The target is an SMP-30/gluconolactonase/LRE family protein from Bacteroidota.

Target sequence: MPAWRQEAGDHECPLDLPEPGFTPVADNYEGKKFNSPNDAVQRSNGDLFFTDPPYGLEKRANDPAREIPFQGVYKVNGKGQVTLLTDSISRPNGIALTPDEKTLIVANSDPEKAIWYTFDLGSRDSLVNPGILMDVTGEVSQAPGLPDGLKIDSEGTIFASGPGGIWVFGKDRKLLGKIKVEGVASNCALDEKTSTLYITADSLILRVKM

Starting minibinder: MINLNDLSIKDALKFAAALFKLLAKLHTRADIEIRRISDDELLVKVTVSDDDDDDDPDTYEFVFDSDGNLRQIPAS

The predicted pose of the binder on its target:
């Protein structure tokens, strides 16, 4: 039963039937099991980009069941072929693709490097021109939350869960403001698998698996 | 605690997302705070500014009810 489920943060890892939303079609890289795949985005040609942080492992990065010693950002094509795009992000979590499909944005859920990274997709989808949408490491001590889920709508508006709420950026990557959900943010920390799916995914971030 | 099926939270977030799409066109910055004020109602507070340090940002308050209806309070 080793079908890759759509994210380790899917909260229930139960033996449920397939959930719509995204379809993991891979369970290993070079014969080694993923840590706990968390988020994914699909390109129009069917390729899937996803992140593999340790958060779904009981002991996280130190879990003895862990086979891949890094946290990767991957692509899988329609034939199930998996390509490692980078192993240099400490805790890759949310991932999104700009509407022109030329740029990936990856949330790093590391309290010492709370950053939304940007990468252009070069030849053969190599990650080039690494950049920073925003570094919010200084905000982590001021408000609960880390860079987590993110979504980009068809107009290029970026909705990114982070310290203190959902950070919103325009297509020019200028910060437009934040959406803060009082009370619910505290429950999101406890029930993040469910509330995050509604809060971070709703409207433009719609998730079908709830 | 918010239930997963709390439609008023979903409607408040849809409103917030739509507002930010408008604000992007107007080069306006806003912060949106959503807070539960009763079992059936969420307060939506919108603080609008133009990114300068003027001391008086405009603040608007709305209530979403459990049916997803939106109304402004206070009206003055």
């Amino acid at each position: 039963m080793p079908a890759w489920r759509q994210e380790a943060g899917d909260h229930e890892c139960p033996l449920d039937l397939p959930e719509p939303g995204f379809t993991p079609v891979a369970d290993n890289y070079e014969g080694k099991k993923f840590n706990s795949p968390n988020d994914a985005v699909q390109r129009s040609n069917g390729d899937l980009f996803f992140t593999d942080p340790p958060y779904g492992l009981e002991k996280r990065a130190n879990d003895p069941a862990r086979e891949i010693p890094f946290q990767g950002v991957y692509k899988v094509n329609g034939k199930g072929q998996v390509t490692l795009l980078t192993d240099s992000i400490s805790r890759p979590n949310g991932i999104a693709l700009t509407p022109d499909e030329k740029t990936l944005i990856v949330a790093n859920s590391d309290p010492e490097k709370a950053i939304w990274y940007t990468f252009d997709l070069g030849s053969r989808d190599s990650l080039v021109n690494p950049g920073i949408l925003m570094d919010v490491t200084g905000e982590v001590s001021q408000a609960p939350g880390l860079p987590d889920g993110l979504k980009i709508d068809s107009e290029g508006t970026i909705f990114a869960s982070g310290p203190g709420g959902i950070w919103v950026f325009g297509k020019d990557r200028k910060l437009l403001g934040k959406i803060k959900v009082e009370g619910v943010a505290s429950n999101c920390a406890l029930d993040e698998k469910t509330s995050t799916l509604y809060i971070t995914a709703d409207s433009l971030i719609l998730r079908v698996k709830m | 605690m918010i239930n997963l099926n709390d439609l008023s939270i979903k409607d408040a977030l849809k409103f917030a997302a739509a507002l930010f799409k408008l604000l992007a066109k107007l080069h306006t910055r806003a912060d949106i705070e959503i807070r539960r004020i009763s079992d059936d109602e969420l307060l939506v507070k919108v603080t609008v500014s133009d990114d300068d340090d003027d001391d008086d940002p405009d603040t608007y308050e709305f209530v979403f009810d459990s049916d997803g209806n939106l109304r402004q309070i206070p009206a003055s």

All structures and binding outcomes here are predictions from modeling, not measurements.

## Round 1: L4F, I9M, K21R, A30I

Together, L4F, I9M, K21R and A30I are predicted to be harmful. In the starting binder, our first template, Leu4 and Ile9 have no stable target contact. Lys21, on the helix, forms a salt bridge with target Asp153, and Ala30, on the first strand, pairs its backbone with target Leu176. The variant cannot be placed reliably, and no single mutation can be blamed.

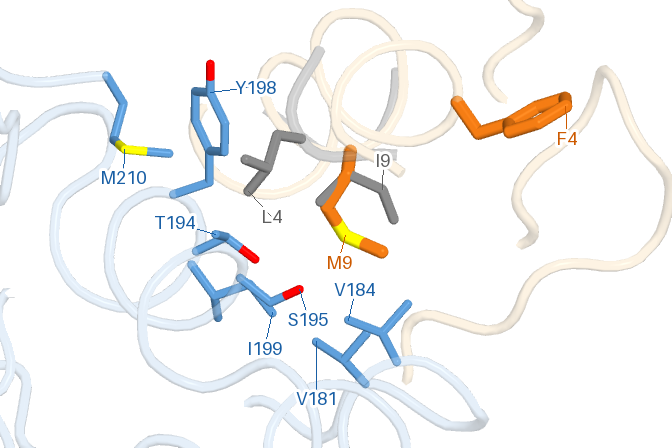
L4F and I9M overlaid on the template's pose near target Val181, Tyr198 and Ile199, with old side chains gray, new ones orange and target residues blue. Throughout, dashed lines are the polar contacts of just the one model drawn; the text counts only contacts that most of the models share.

## Round 2: I34L

With I34L, computed binding goes down sharply. The binder's Ile34 makes backbone hydrogen bonds to target Lys180 and Glu182 and rests against Val181. Leucine is equally large, yet yields no dependable complex. Isoleucine branches at its beta carbon, which suits strands, so shape and strand preference may both matter.

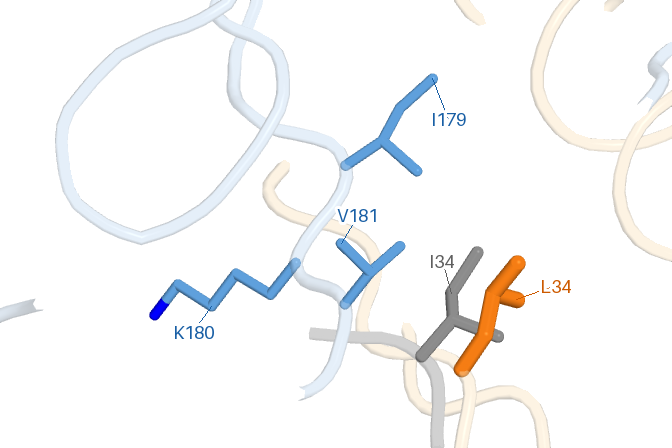
I34L beside target Ile179, Lys180 and Val181.

## Round 3: I32E

The calculation strongly disfavors I32E. Ile32 lies in the same binder strand, hydrogen-bonding through its backbone to target Lys178 and Lys180. Despite those nearby positive charges, the glutamate variant finds no convincing pose. Losing a hydrophobic, beta-branched residue may unsettle the strand pairing.

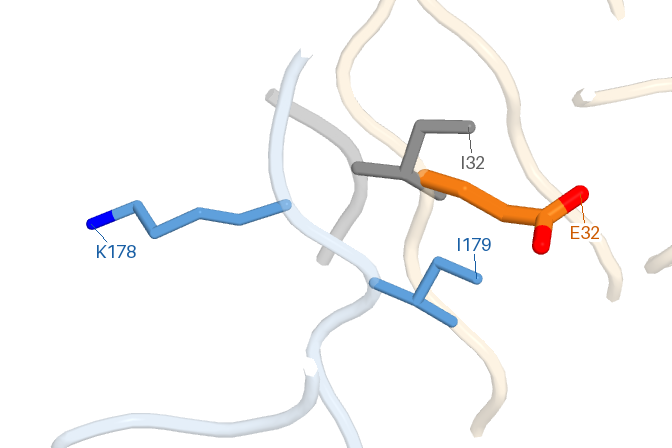
I32E beside target Lys178 and Ile179.

## Round 4: L4Y, A17D, I34V, D51P

Combining L4Y, A17D, I34V and D51P gives a poorer predicted binder, whose placement is uncertain. In the template, Ala17 sits against target Phe159 and Ile34 against Val181, while the loop residues Leu4 and Asp51 make little or no contact. A charge against an aromatic ring and a shortened strand side chain are both plausible costs, but neither is isolated.

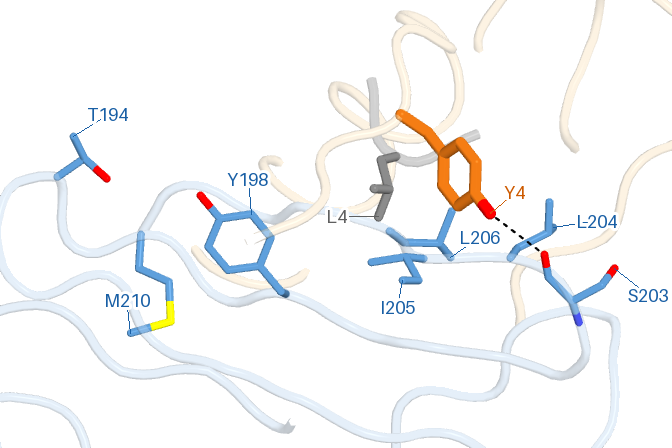
L4Y near target Tyr198, Leu204 and Leu206.

## Round 5: K10D, T28I, A30R, D51Y

The set K10D, T28I, A30R and D51Y is computed to be highly unfavorable. Of the binder residues replaced, only Ala30 is firmly engaged, through its backbone bond to target Leu176. No trustworthy pose emerges. As in round 1, a larger residue at position 30 accompanies a loss, though always with other mutations.

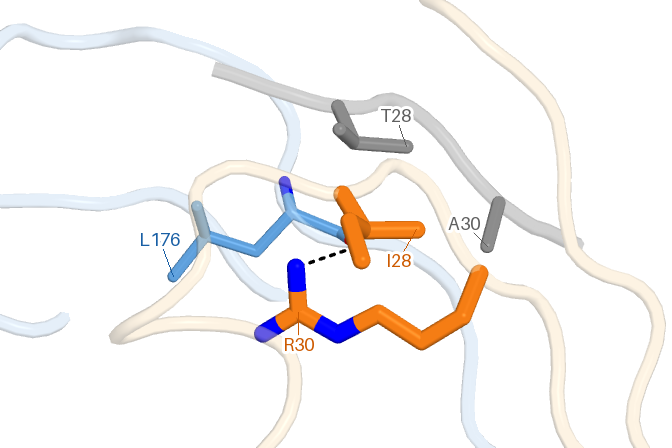
A30R and T28I near target Leu176.

## Round 6: I2M

I2M is predicted to be harmless, with no real gain. Ile2, in the binder's N-terminal loop, touches target Val184. Methionine gives up that contact as the pose shifts, suggesting that it contributes little. The template stays.

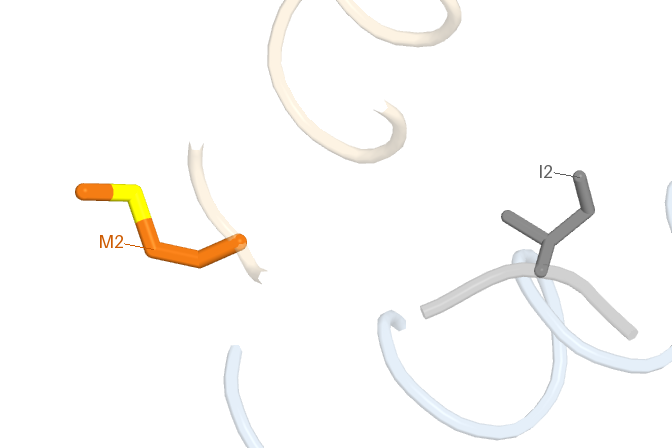
I2M with the old binder overlaid on the new pose, and no target residue close enough to draw.

## Round 7: I32Y

I32Y makes a much poorer predicted binder. The model no longer places the binder with any certainty, whereas Ile32 pairs with target Lys178 and Lys180. Since both glutamate and tyrosine fare badly, this position probably needs a compact aliphatic side chain, even though its hydrogen bonds use only the backbone.

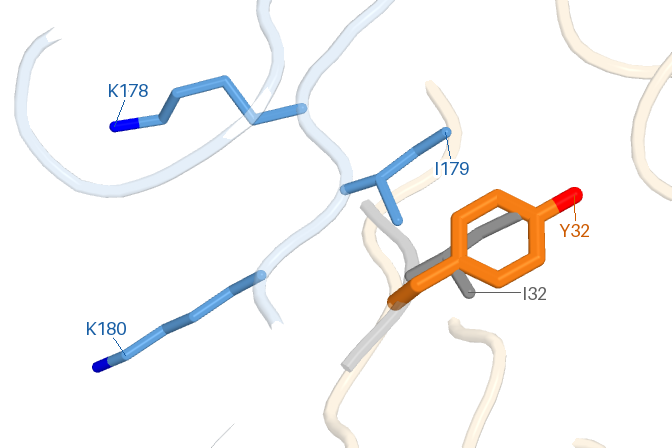
I32Y overlaid on the template's pose beside target Lys178, Ile179 and Lys180.

## Round 8: F20I

Computed binding goes up greatly with F20I. On the binder's helix, Phe20 contacts target Val168, Leu176, Gly177 and Ile179. Isoleucine keeps the hydrophobic partners and lets go of Gly177. The pose shifts, and binder Lys21 gains a salt bridge to Glu155 and contact with Thr157. The smaller side chain may let the helix settle more snugly. This variant becomes the template.

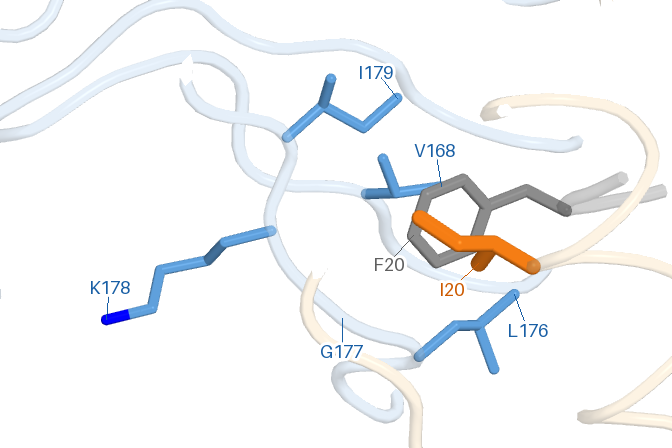
F20I against target Val168, Leu176, Gly177 and Ile179.

## Round 9: I20V, K21I, E33N, R35E

As a group, I20V, K21I, E33N and R35E are strongly disfavored by the calculation. In a shifted pose, Val20 keeps the same hydrophobic partners. Ile21 still touches target Thr157 but cannot form salt bridges with Asp153 and Glu155. Asn33 replaces a like-charge approach to target Glu182 with a hydrogen bond, while Glu35 brings a new negative charge beside it. The lost salt bridges are a likely, though unproven, cause.

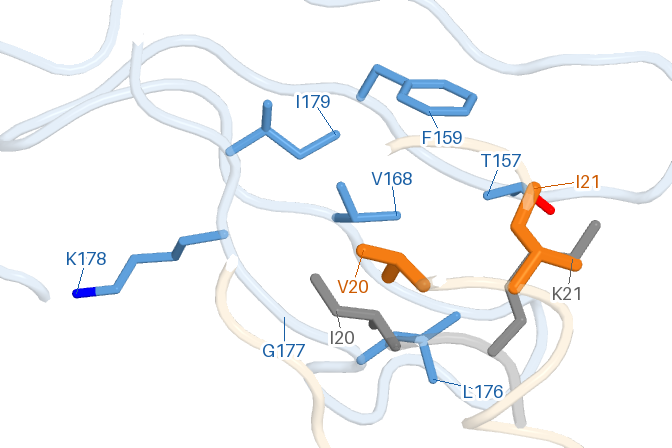
I20V and K21I near target Thr157, Val168, Leu176 and Ile179.

## Round 10: L13M, E33I

L13M with E33I leaves computed binding about the same. The pose moves, and binder position 13 trades target Ile199 for Ile166, Ile179 and Val181. Ile33 lies against Glu182 without the old charge repulsion. Both changes look attractive chemically, and the contacts do not explain the lack of gain. Neither is kept.

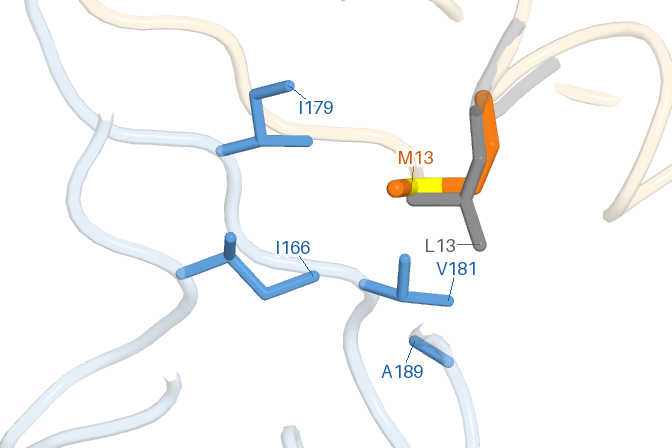
L13M near target Ile166, Ile179 and Val181, with the old binder overlaid on the new pose.

## Round 11: A24L

A24L is predicted to be very harmful. The template's Ala24, one helical turn beyond Ile20, nestles against target Leu176. With leucine there is no reliable pose, which suggests little room for a larger side chain.

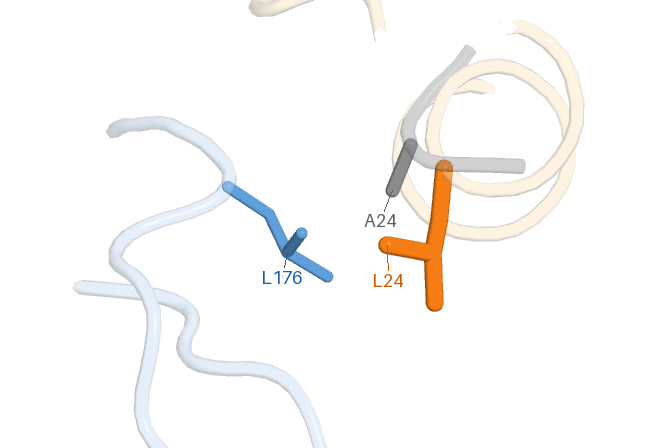
A24L next to target Leu176.

## Round 12: I20L, A24L

When I20L accompanies A24L, computed binding again goes down steeply. This time a shifted complex forms. Leu24 touches target Leu176, but Leu20 loses it, keeping Val168 and Ile179. Binder Lys21 leaves Thr157, while Arg29 gains Leu176 and Gly177. Leu24 may be displacing the helix. Because A24L is damaging alone, the effect of I20L remains unclear.

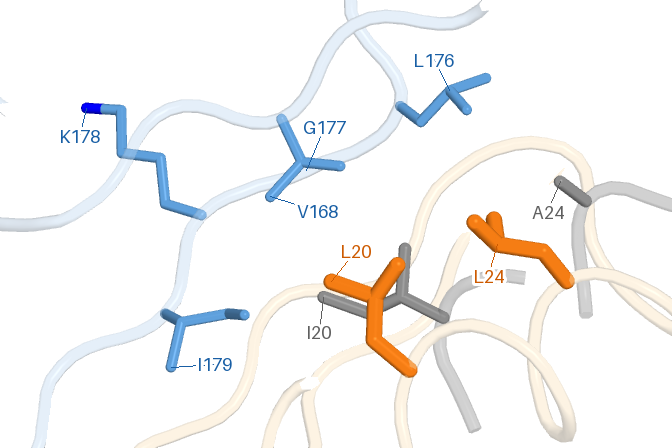
I20L and A24L near target Val168, Leu176 and Ile179, with the old binder overlaid on the new pose.

## Round 13: I34D

I34D is computed to be very unfavorable, and the binder's position becomes uncertain. Aspartate is a poor strand former, and it would put a charge where Ile34 meets target Val181, close to acidic Glu182. Together with round 2, this points to a need for both hydrophobicity and a particular shape.

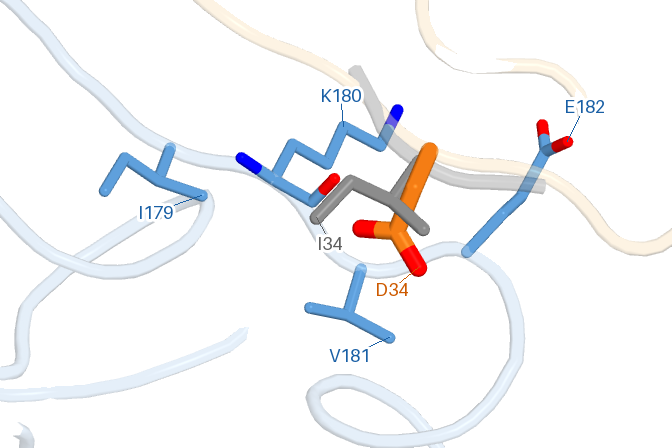
I34D overlaid on the template's pose beside target Lys180, Val181 and Glu182.

## Round 14: K10M

K10M is predicted to be neutral. Although the pose shifts, neither lysine nor methionine at this helix position holds a lasting target contact, so the charge seems dispensable. The template is unchanged.

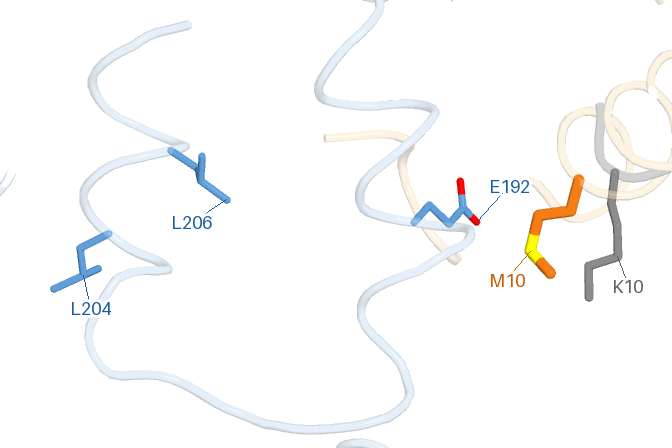
K10M near target Glu192, Leu204 and Leu206.

## Round 15: M1S, I9L, T28K, F64I

M1S, I9L, T28K and F64I together give a better predicted binder. Ile9 only grazes target Leu197, but in the adjusted pose Leu9 packs against Val181, which binder Ile34 also contacts. Ser1 and Lys28 brush target Met1 and Leu176, respectively, and position 64 still has no stable contact. The added hydrophobic packing is a plausible explanation, though not tested alone. All four mutations enter the template.

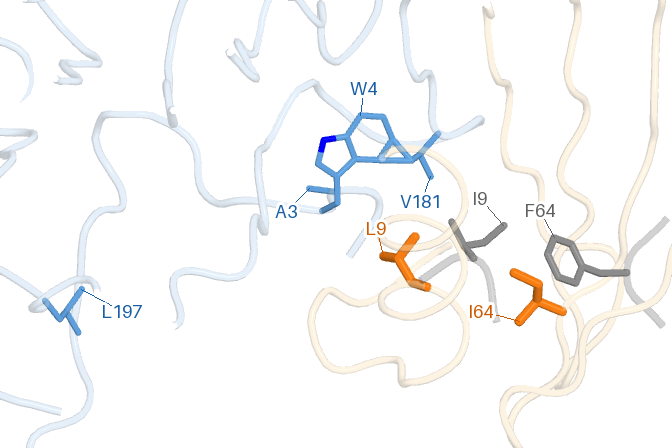
I9L and F64I with target Ala3, Trp4, Val181 and Leu197.

## Round 16: L9M, A24L

The pair L9M and A24L is heavily disfavored by the calculation, with no credible pose. In the template, Leu9 contacts target Val181 and Ala24 contacts Leu176. A24L could account for the whole loss, so we learn little about methionine at position 9.

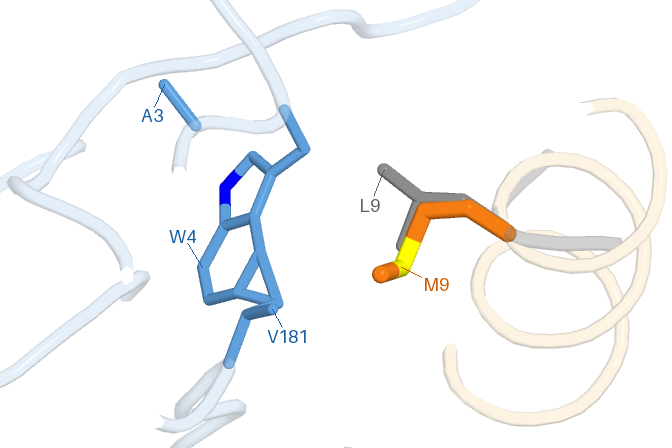
L9M overlaid on the template's pose near target Ala3, Trp4 and Val181.

## Round 17: I2V

Computed binding hardly moves with I2V. The pose shifts and the shorter side chain loses target Val184, echoing round 6. This loop contact again looks optional, and the template keeps Ile2.

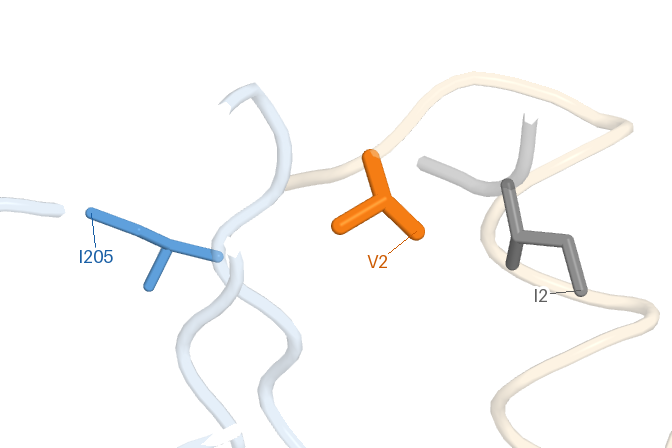
I2V near target Ile205, with the old binder overlaid on the new pose.

## Round 18: K10R, L26R

K10R with L26R is predicted to be helpful. Neither original helix residue has a stable target contact. After a shift in pose, Arg10 lies against target Tyr198, while Arg26 remains unengaged. Arginine's flat, charged end suits aromatic rings, which may explain the gain, but an indirect effect of L26R is also possible. Both are kept.

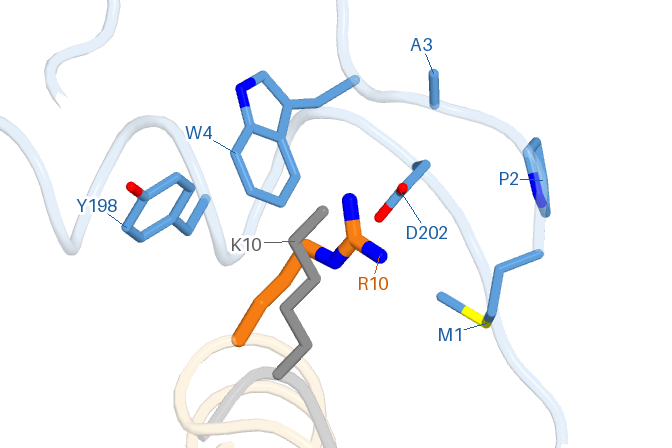
K10R near target Trp4, Tyr198 and Asp202, with the old binder overlaid on the new pose.

## What the predictions favor

The round 18 design is the best overall, a far better predicted binder than the start, with a confidently modeled interface. It carries M1S, I9L, K10R, F20I, L26R, T28K and F64I.

Final sequence: SINLNDLSLRDALKFAAALIKLLAKRHKRADIEIRRISDDELLVKVTVSDDDDDDDPDTYEFVIDSDGNLRQIPAS

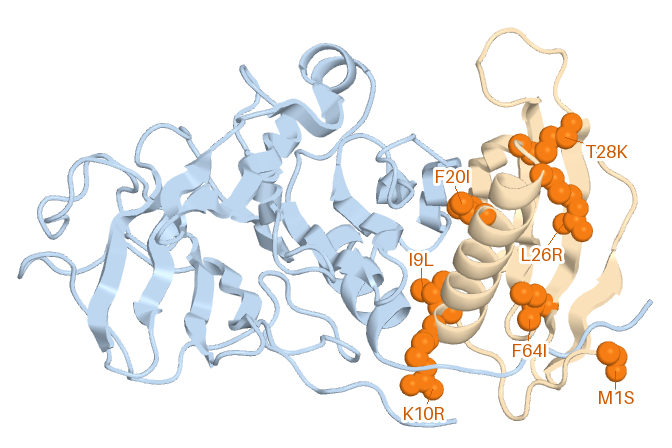
The final complex, with the target pale blue, the binder pale orange and side chains that differ from the start as orange spheres.

The predictions favor a binder that pairs a strand with the target and lays a helix over the neighboring hydrophobic surface. Binder residues 30 to 34 hydrogen-bond along the backbone of target Leu176 to Glu182, with isoleucine preferred at 32 and 34.

On the helix, the clearest gain comes from isoleucine in place of phenylalanine at 20, facing target Val168, Leu176 and Ile179. Position 24 favors small alanine against Leu176, and Ala16 and Ala17 sit against Ile179 and Phe159. A positive Lys21 complements target Asp153 and Glu155. Leu9 on Val181 and Arg10 on Tyr198 also appear useful, although the evidence for these and for Lys21 comes from combined mutations.

The calculations argue against glutamate or tyrosine at 32, leucine or aspartate at 34, and leucine at 24. Position 2 appears tolerant, so the modeled interface depends more on the fit of the helix and strand than on that loop contact.